Side-chain replacements in a nanobody against NuoE

The starting design is a 121-residue nanobody modelled against bacterial NuoE, a subunit of NADH-quinone oxidoreductase. Every structure and outcome here reflects a computed picture of the interface, and none comes from an experiment.

Target sequence: MSEAVETKVEEKEIDLAGANEILDHYEDMPGALMPVLQAIQEHYGYIPEPTVHLAAERLNVYTSQIFGVLTFYAQFHLEPRGKYIIRVCKGTACHVRGANRIGDTIKERLGVGHAETTEDLKFTAEYVACIGACGMAPVIMVNDATYGSLTVQKMNEVIDKYVSMD

Starting nanobody: QVQLQESGGGLVQAGGSLRLSCAASGRIDDLDTMGWFRQAPGTEREFVAAILVSSGRTYYADSVKGRFTISIDKAKNTVYLQMNSLKPEDTAVYYCAALELISKSSAENYWGQGTQVTVSS

Computed backbone of the complex, before any changes:
Amino acid sequence: MSEAVETKVEEKEIDLAGANEILDHYEDMPGALMPVLQAIQEHYGYIPEPTVHLAAERLNVYTSQIFGVLTFYAQFHLEPRGKYIIRVCKGTACHVRGANRIGDTIKERLGVGHAETTEDLKFTAEYVACIGACGMAPVIMVNDATYGSLTVQKMNEVIDKYVSMD
Amino acid sequence: QVQLQESGGGLVQAGGSLRLSCAASGRIDDLDTMGWFRQAPGTEREFVAAILVSSGRTYYADSVKGRFTISIDKAKNTVYLQMNSLKPEDTAVYYCAALELISKSSAENYWGQGTQVTVSS
Repeated sequence: MSEAVETKVEEKEIDLAGANEILDHYEDMPGALMPVLQAIQEHYGYIPEPTVHLAAERLNVYTSQIFGVLTFYAQFHLEPRGKYIIRVCKGTACHVRGANRIGDTIKERLGVGHAETTEDLKFTAEYVACIGACGMAPVIMVNDATYGSLTVQKMNEVIDKYVSMD
Repeated sequence: QVQLQESGGGLVQAGGSLRLSCAASGRIDDLDTMGWFRQAPGTEREFVAAILVSSGRTYYADSVKGRFTISIDKAKNTVYLQMNSLKPEDTAVYYCAALELISKSSAENYWGQGTQVTVSS
């Protein structure tokens, strides 16, 4: 009775020591669920499913309550994220100025669309409504770095830079 | 700007099956997560199931795991909930929900108006 887990390639055992320390700190606090989930994500970079079950047990709450929070609050991520988060503006101004071609370039070069992460966990692509730099459209961010006035050629140059980095 | 419309609810005997549908206006690819919640009279709305639009990975409340299946048809902008082996305690209004990223740290939630599921013993 284990066929569901056999199909998950590259799934690692999660070290629960960090989650246990977080729970040691918060478990007696009223309303502990939100602080616990925020700390878990800060520690692991996302919310590993084993930590959901651990938190449910130790906080004496149903996993449905935890998943309700995780799916309702978008700052929580249920899957691992890439080292470099490429954020592409999908707002109307950026769309008119060719953000689609920039996104197509990312998909062609890295094999990822919106909310997808490369297998080596190096890149995650995200399309967002606003980056706050529409005057530089087409614009992306890679983590905290902004790249504006992009052409397909310039987008490839940015990708080459990060592909060469560890 | 995303509107969600549920359908497929109804009355069914215990042990029976229903399939709920949630049609989304606009492109479903702009959404990060879609899912189902339910609410019985006198209770809080509770999570039932979710699917990550990009990866197709699914999550279920323990109470429905093995009986309910969430799936997505991106061509139709529609999410489904197949509910098998229904029990009287599954009786509730079922709500479709969706999540869209707005910025690096913010998102918008969308909710349907609900569809009633009643399971008689």

Residues are numbered sequentially along each chain, not by an antibody scheme. The nanobody's framework residues Phe37 and Phe47 lie against the target's helical stretch from Thr63 to Phe72. In CDR2, Tyr59 rests on the target's Glu49, Phe67 and Leu78, and Arg57 forms a salt bridge with Glu49. CDR1 reaches the target's His114, while CDR3 makes backbone hydrogen bonds with the target's Ala129 and Cys130. Each mutant is made from, and compared with, the best design so far, called the template.

Q: What does Ile102→Leu + Ser105→Gly do in CDR3?

A: The pair is computed to be unfavorable, so the template stays. Ile102 packs against the target's Ala129 and bonds backbone to backbone with Ala129 and Cys130. Leucine keeps only the bond to Ala129. Gly105 grazes the target's Ala74, where serine has no lasting contact. The losses at position 102 may be the cost, but neither replacement is tested alone.

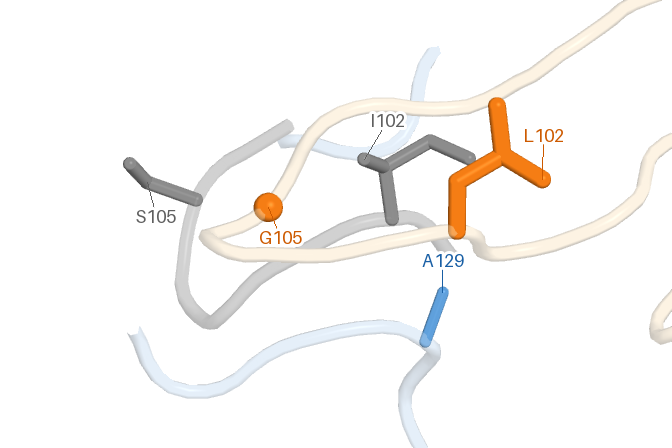
Ile102→Leu + Ser105→Gly, with old side chains in gray, new in orange and the target's Ala129 in blue. Here and below, any dashes link polar atoms that lie close in one sampled model; the text goes by what most predictions agree on, which may be fewer bonds.

Q: How does Leu99→Ile, also in CDR3, fare?

A: It is computed to be strongly unfavorable and is dropped. Leu99 only brushes the target's Thr71 and Phe72, yet the mutant cannot be placed reliably on the target. Such light contacts do not explain this, though branching nearer the backbone might disturb the loop.

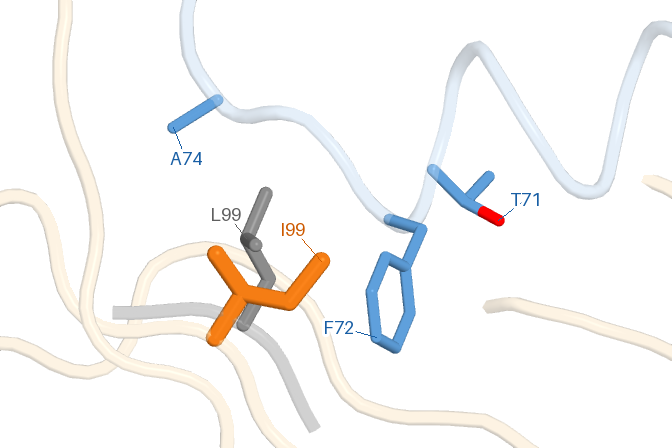
Leu99→Ile beside the target's Thr71, Phe72 and Ala74.

Q: What if Lys104→Asp reverses a charge in CDR3?

A: The reversal is computed to be unfavorable and is not kept. Lys104 lies against the target's like-charged Arg87 but forms a salt bridge with the target's Asp144. Aspartate still touches Arg87 and gives up that bridge. A new hydrogen bond from the binder's Tyr59 to the target's Leu78 backbone does not compensate. A negative charge near Asp144 may be the difficulty.

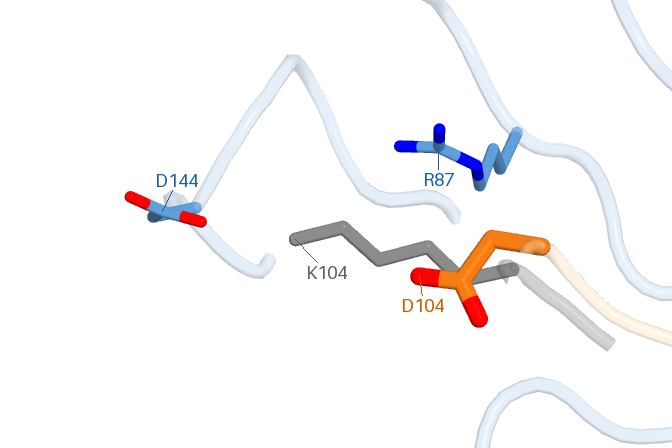
Lys104→Asp with the target's Arg87 and Asp144.

Q: What comes of Tyr59→Trp in CDR2?

A: This mutant is computed to be strongly unfavorable, leaving the template unchanged. Tryptophan keeps tyrosine's contacts with the target's Glu49, Phe67 and Leu78 and adds Glu79, but the binder's Asp32 loses its hydrogen bond to the target's His114. The larger ring may shift how the nanobody sits.

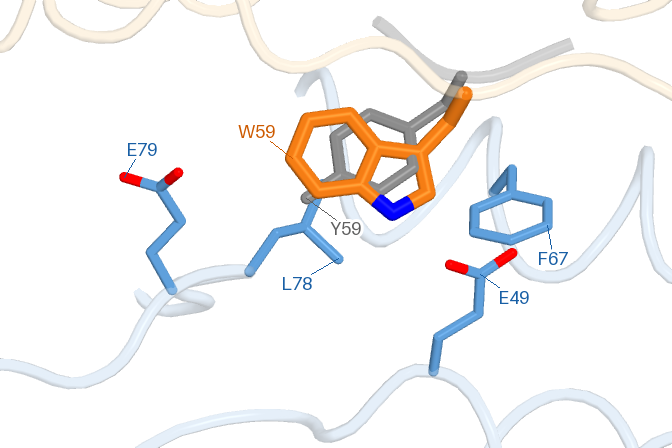
Tyr59→Trp among the target's Glu49, Phe67, Leu78 and Glu79.

Q: And Asp29→Glu + Asp30→Glu in CDR1?

A: Together they are computed to be strongly unfavorable, and both are discarded. Both aspartates lightly touch the target's His114, and Asp30 also skims its Lys90. With glutamates, no dependable arrangement of the complex emerges. Since charge is unchanged, length or loop shape probably matters at one or both positions.

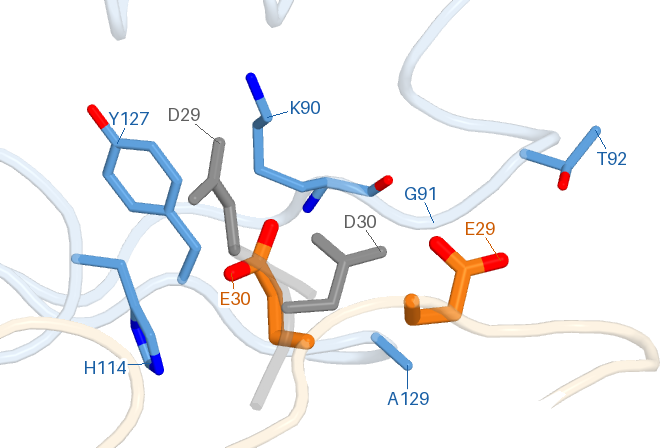
Asp29→Glu + Asp30→Glu near the target's Lys90, His114, Tyr127 and Ala129.

Q: What happens with Ser54→Gly + Lys104→Ala, in CDR2 and CDR3?

A: The combination is computed to be favorable and becomes the template. Glycine trades serine's hydrogen bond to the target's Ala115 backbone for light contact with His114, Ala115 and Glu116. Alanine stays against the target's Arg87, without lysine's charge repulsion or its salt bridge.

Elsewhere, the binder's Asp30 now meets the target's Tyr127, and the backbones of its Leu31 and Leu101 bond to the target's His114 and Ala129, respectively. The binder's Asp32 lets go of His114, and its Glu100 loses a salt bridge to the target's Lys90. The loops seem to settle differently, though neither replacement can be credited alone.

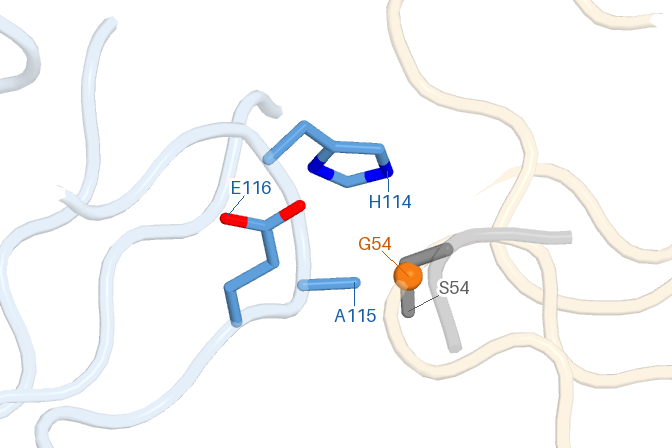
Ser54→Gly beside the target's His114, Ala115 and Glu116.

Q: How does this template respond to Tyr59→Glu + Ala104→Pro?

A: The result is computed to be strongly unfavorable, and neither replacement is retained. In the template, Tyr59 lies on the target's Glu49, Phe67 and Leu78, and Ala104 on its Arg87. The mutant has no trustworthy placement. Glutamate could be repelled by Glu49 and suit the nonpolar patch poorly, or proline could distort CDR3.

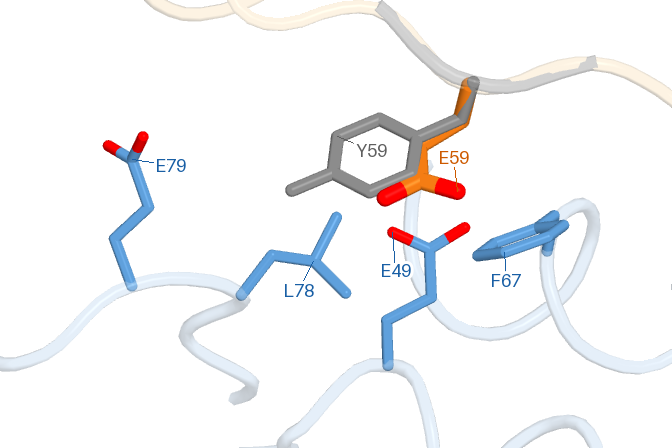
Tyr59→Glu laid onto the earlier design's pose, with the target's Glu49, Phe67, Leu78 and Glu79.

Q: What is the effect of Asp32→Arg in CDR1?

A: Arginine is computed to be favorable and is carried forward. Whereas aspartate only grazes the target's His114 and Ala115, arginine hydrogen bonds to the backbone of the target's Thr71 and Phe76. Its reach and its ability to donate hydrogen bonds probably suit the carbonyl oxygens around the helix end.

The binder's Thr33 also bonds to the target's Thr71 backbone, while its Tyr59 gains contact with Thr71 and its Leu99 with the target's Ala74. In exchange, the binder's Phe37, Tyr59 and Asp62 stop packing against the target's Gly68, Glu49 and Thr63, respectively.

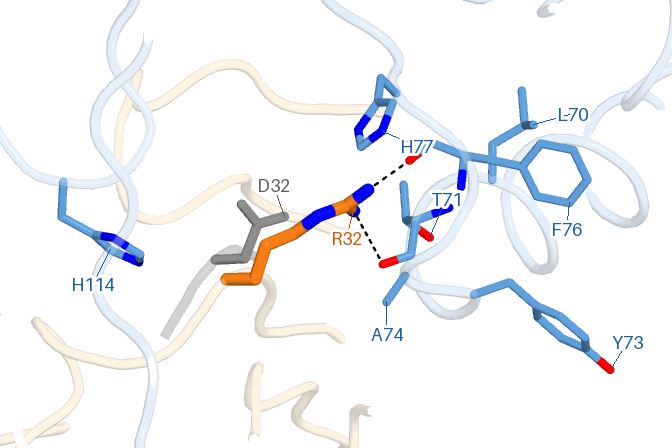
Asp32→Arg with the target's Leu70, Thr71, Phe76 and His114.

Q: What about Asp30→Thr in the same loop?

A: Computed to be favorable, this mutant is the new template. Asp30 by now forms a salt bridge with the target's Lys90. Threonine instead nestles against the target's Tyr127 and Val128, and the binder's Arg27 gains contact with the target's Ala129. A short, partly nonpolar side chain on this strand appears to be worth more than the charge pair.

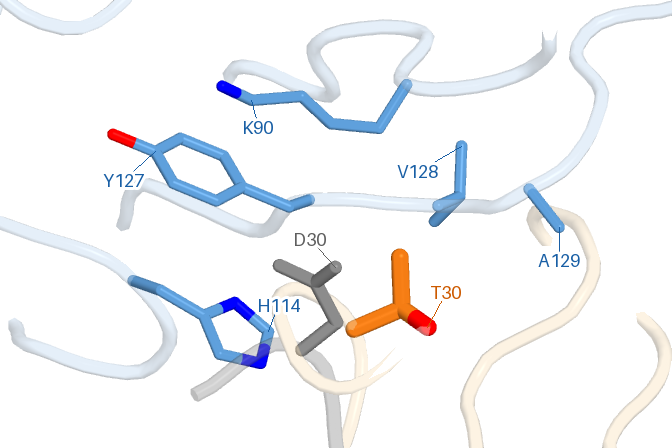
Asp30→Thr near the target's Lys90, Tyr127, Val128 and Ala129.

Q: What does Tyr59→Phe change?

A: It is computed to be neutral, so tyrosine stays. Both rings sit on the target's Phe67, Thr71 and Leu78, and the binder's Arg57 adds a hydrogen bond to the Leu78 backbone. Taken with the tryptophan mutant, this suggests that ring size matters more than the hydroxyl.

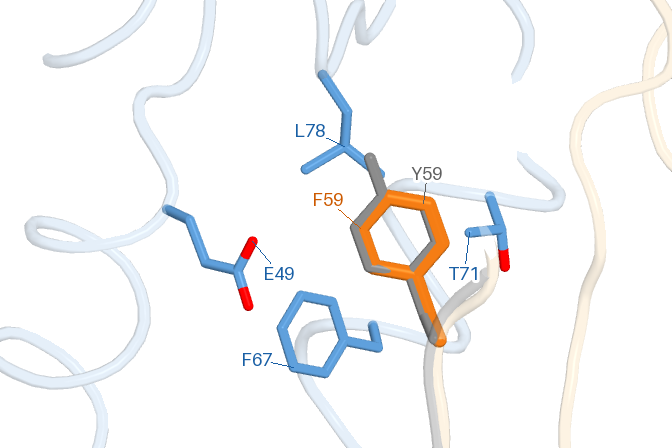
Tyr59→Phe among the target's Glu49, Phe67, Thr71 and Leu78.

Q: How does Leu99→Asn turn out?

A: This replacement is computed to be unfavorable, and leucine remains. Leu99 lies against the target's Phe72 and Ala74. Asparagine keeps Phe72 and bonds to its backbone, but leaves Ala74. The binder's Arg32, Ala107 and Asn109 gain contacts nearby, while its Arg27 parts from the target's Ala129 and its Tyr59 from the target's Thr71. Given the isoleucine result, the site seems to prefer leucine's shape as well as its nonpolar character.

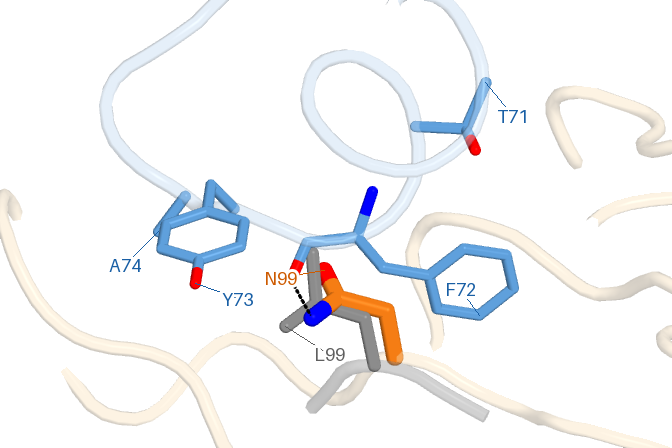
Leu99→Asn beside the target's Thr71, Phe72, Tyr73 and Ala74.

Q: What follows from Ile102→Phe?

A: The swap is computed to make little difference and is not adopted. Phenylalanine preserves both the packing against the target's Ala129 and the backbone bonds to Ala129 and Cys130. That pairing may matter more than the exact side chain.

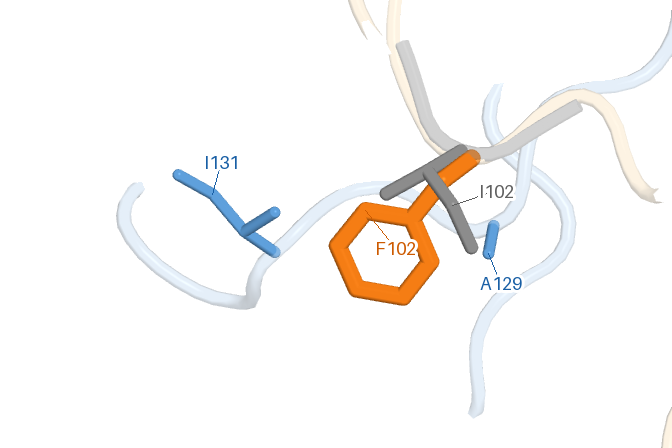
Ile102→Phe with the target's Ala129 and Ile131.

Q: Where does Thr33→Ile in CDR1 lead?

A: The mutant is computed to be about level with the template, which stands. Isoleucine still touches the target's Thr71 but lacks threonine's bond to that backbone and its contact with Phe72. The binder's Arg32 moves from the backbone of the target's Leu70, Thr71 and Phe76 to that of Ala74, nearing the target's like-charged Arg81. The contacts do not clearly explain why this costs so little.

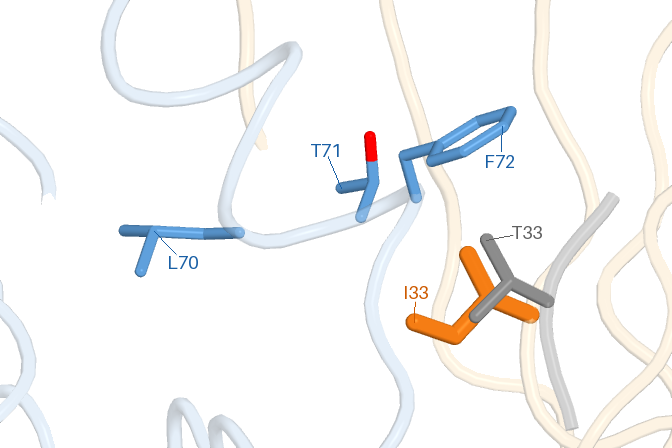
Thr33→Ile beside the target's Leu70, Thr71 and Phe72.

Q: What do Asp29→Glu + Gly54→Asp do together?

A: They are computed to be unfavorable and are set aside. Asp29 only skims the target's Lys90, His114 and Tyr127, whereas glutamate forms a salt bridge with Lys90. Asp54 presses on the target's His114, which glycine merely brushes. Meanwhile, the binder's framework Asp62 loses its hydrogen bond to the target's Thr63. The local gains may come at the expense of the overall fit, with either replacement responsible.

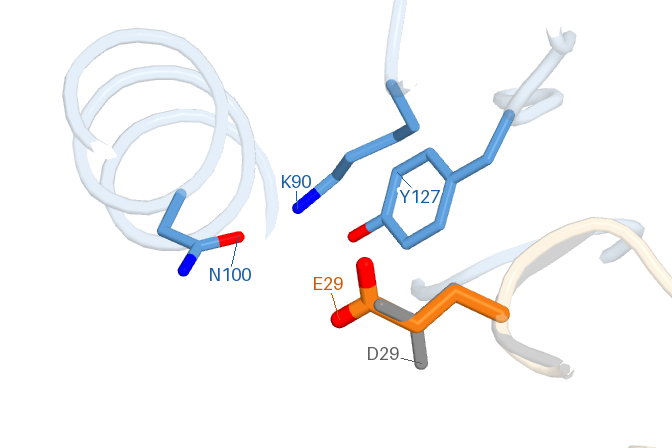
Asp29→Glu near the target's Lys90, Asn100 and Tyr127.

Q: What does Arg32→Gly do?

A: Glycine is computed to be unfavorable, so arginine stays. The bonds to the backbone of the target's Leu70, Thr71 and Phe76 vanish, leaving a faint touch on its His114. The binder's Tyr59, Leu99 and Ile102 also lose packing, although its Asp29 gains a salt bridge with the target's Lys90 and a backbone bond to His114. Arg32 therefore appears to steady the interface beyond its own contacts.

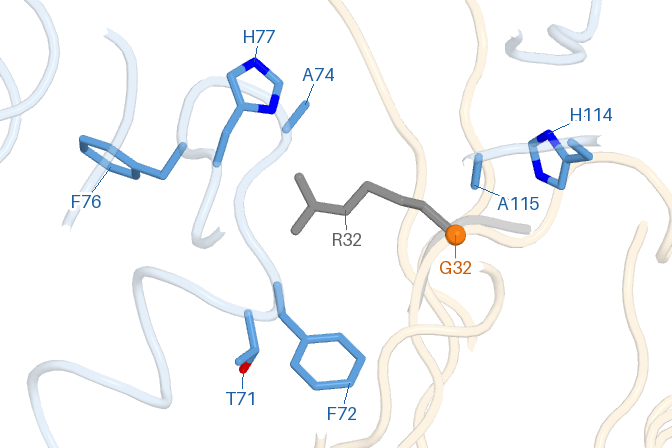
Arg32→Gly with the target's Thr71, Phe76 and His114.

The best design overall carries Asp30→Thr + Asp32→Arg + Ser54→Gly + Lys104→Ala. It is computed to be far more favorable than the start, and its interface is predicted with confidence.

Final nanobody: QVQLQESGGGLVQAGGSLRLSCAASGRIDTLRTMGWFRQAPGTEREFVAAILVGSGRTYYADSVKGRFTISIDKAKNTVYLQMNSLKPEDTAVYYCAALELISASSAENYWGQGTQVTVSS

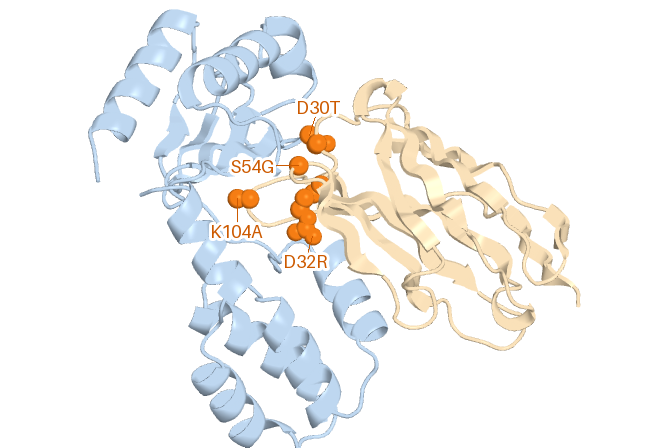
The whole final complex, with the target in pale blue, the binder in pale orange and side chains that differ from the start as orange spheres.

The predictions favor a binder that covers the target's helix with nonpolar side chains and hydrogen bonds to the backbone near its end. On the binder, that means arginine at 32, leucine at 99 and tyrosine or phenylalanine at 59, alongside the untested framework residues Phe37 and Phe47. Along the target's Tyr127 to Cys130, they favor threonine at binder position 30 and backbone pairing through positions 101 and 102, with isoleucine or phenylalanine at 102. Small, uncharged residues at binder positions 54 and 104 are favored as a pair.

The predictions argue against giving the binder tryptophan at 59, isoleucine or asparagine at 99, aspartate at 104 or glycine at 32. Longer or added acidic side chains at 29, 30, 54 and 59, leucine at 102, proline at 104 and glycine at 105 also warrant caution, though each appears only in a paired replacement.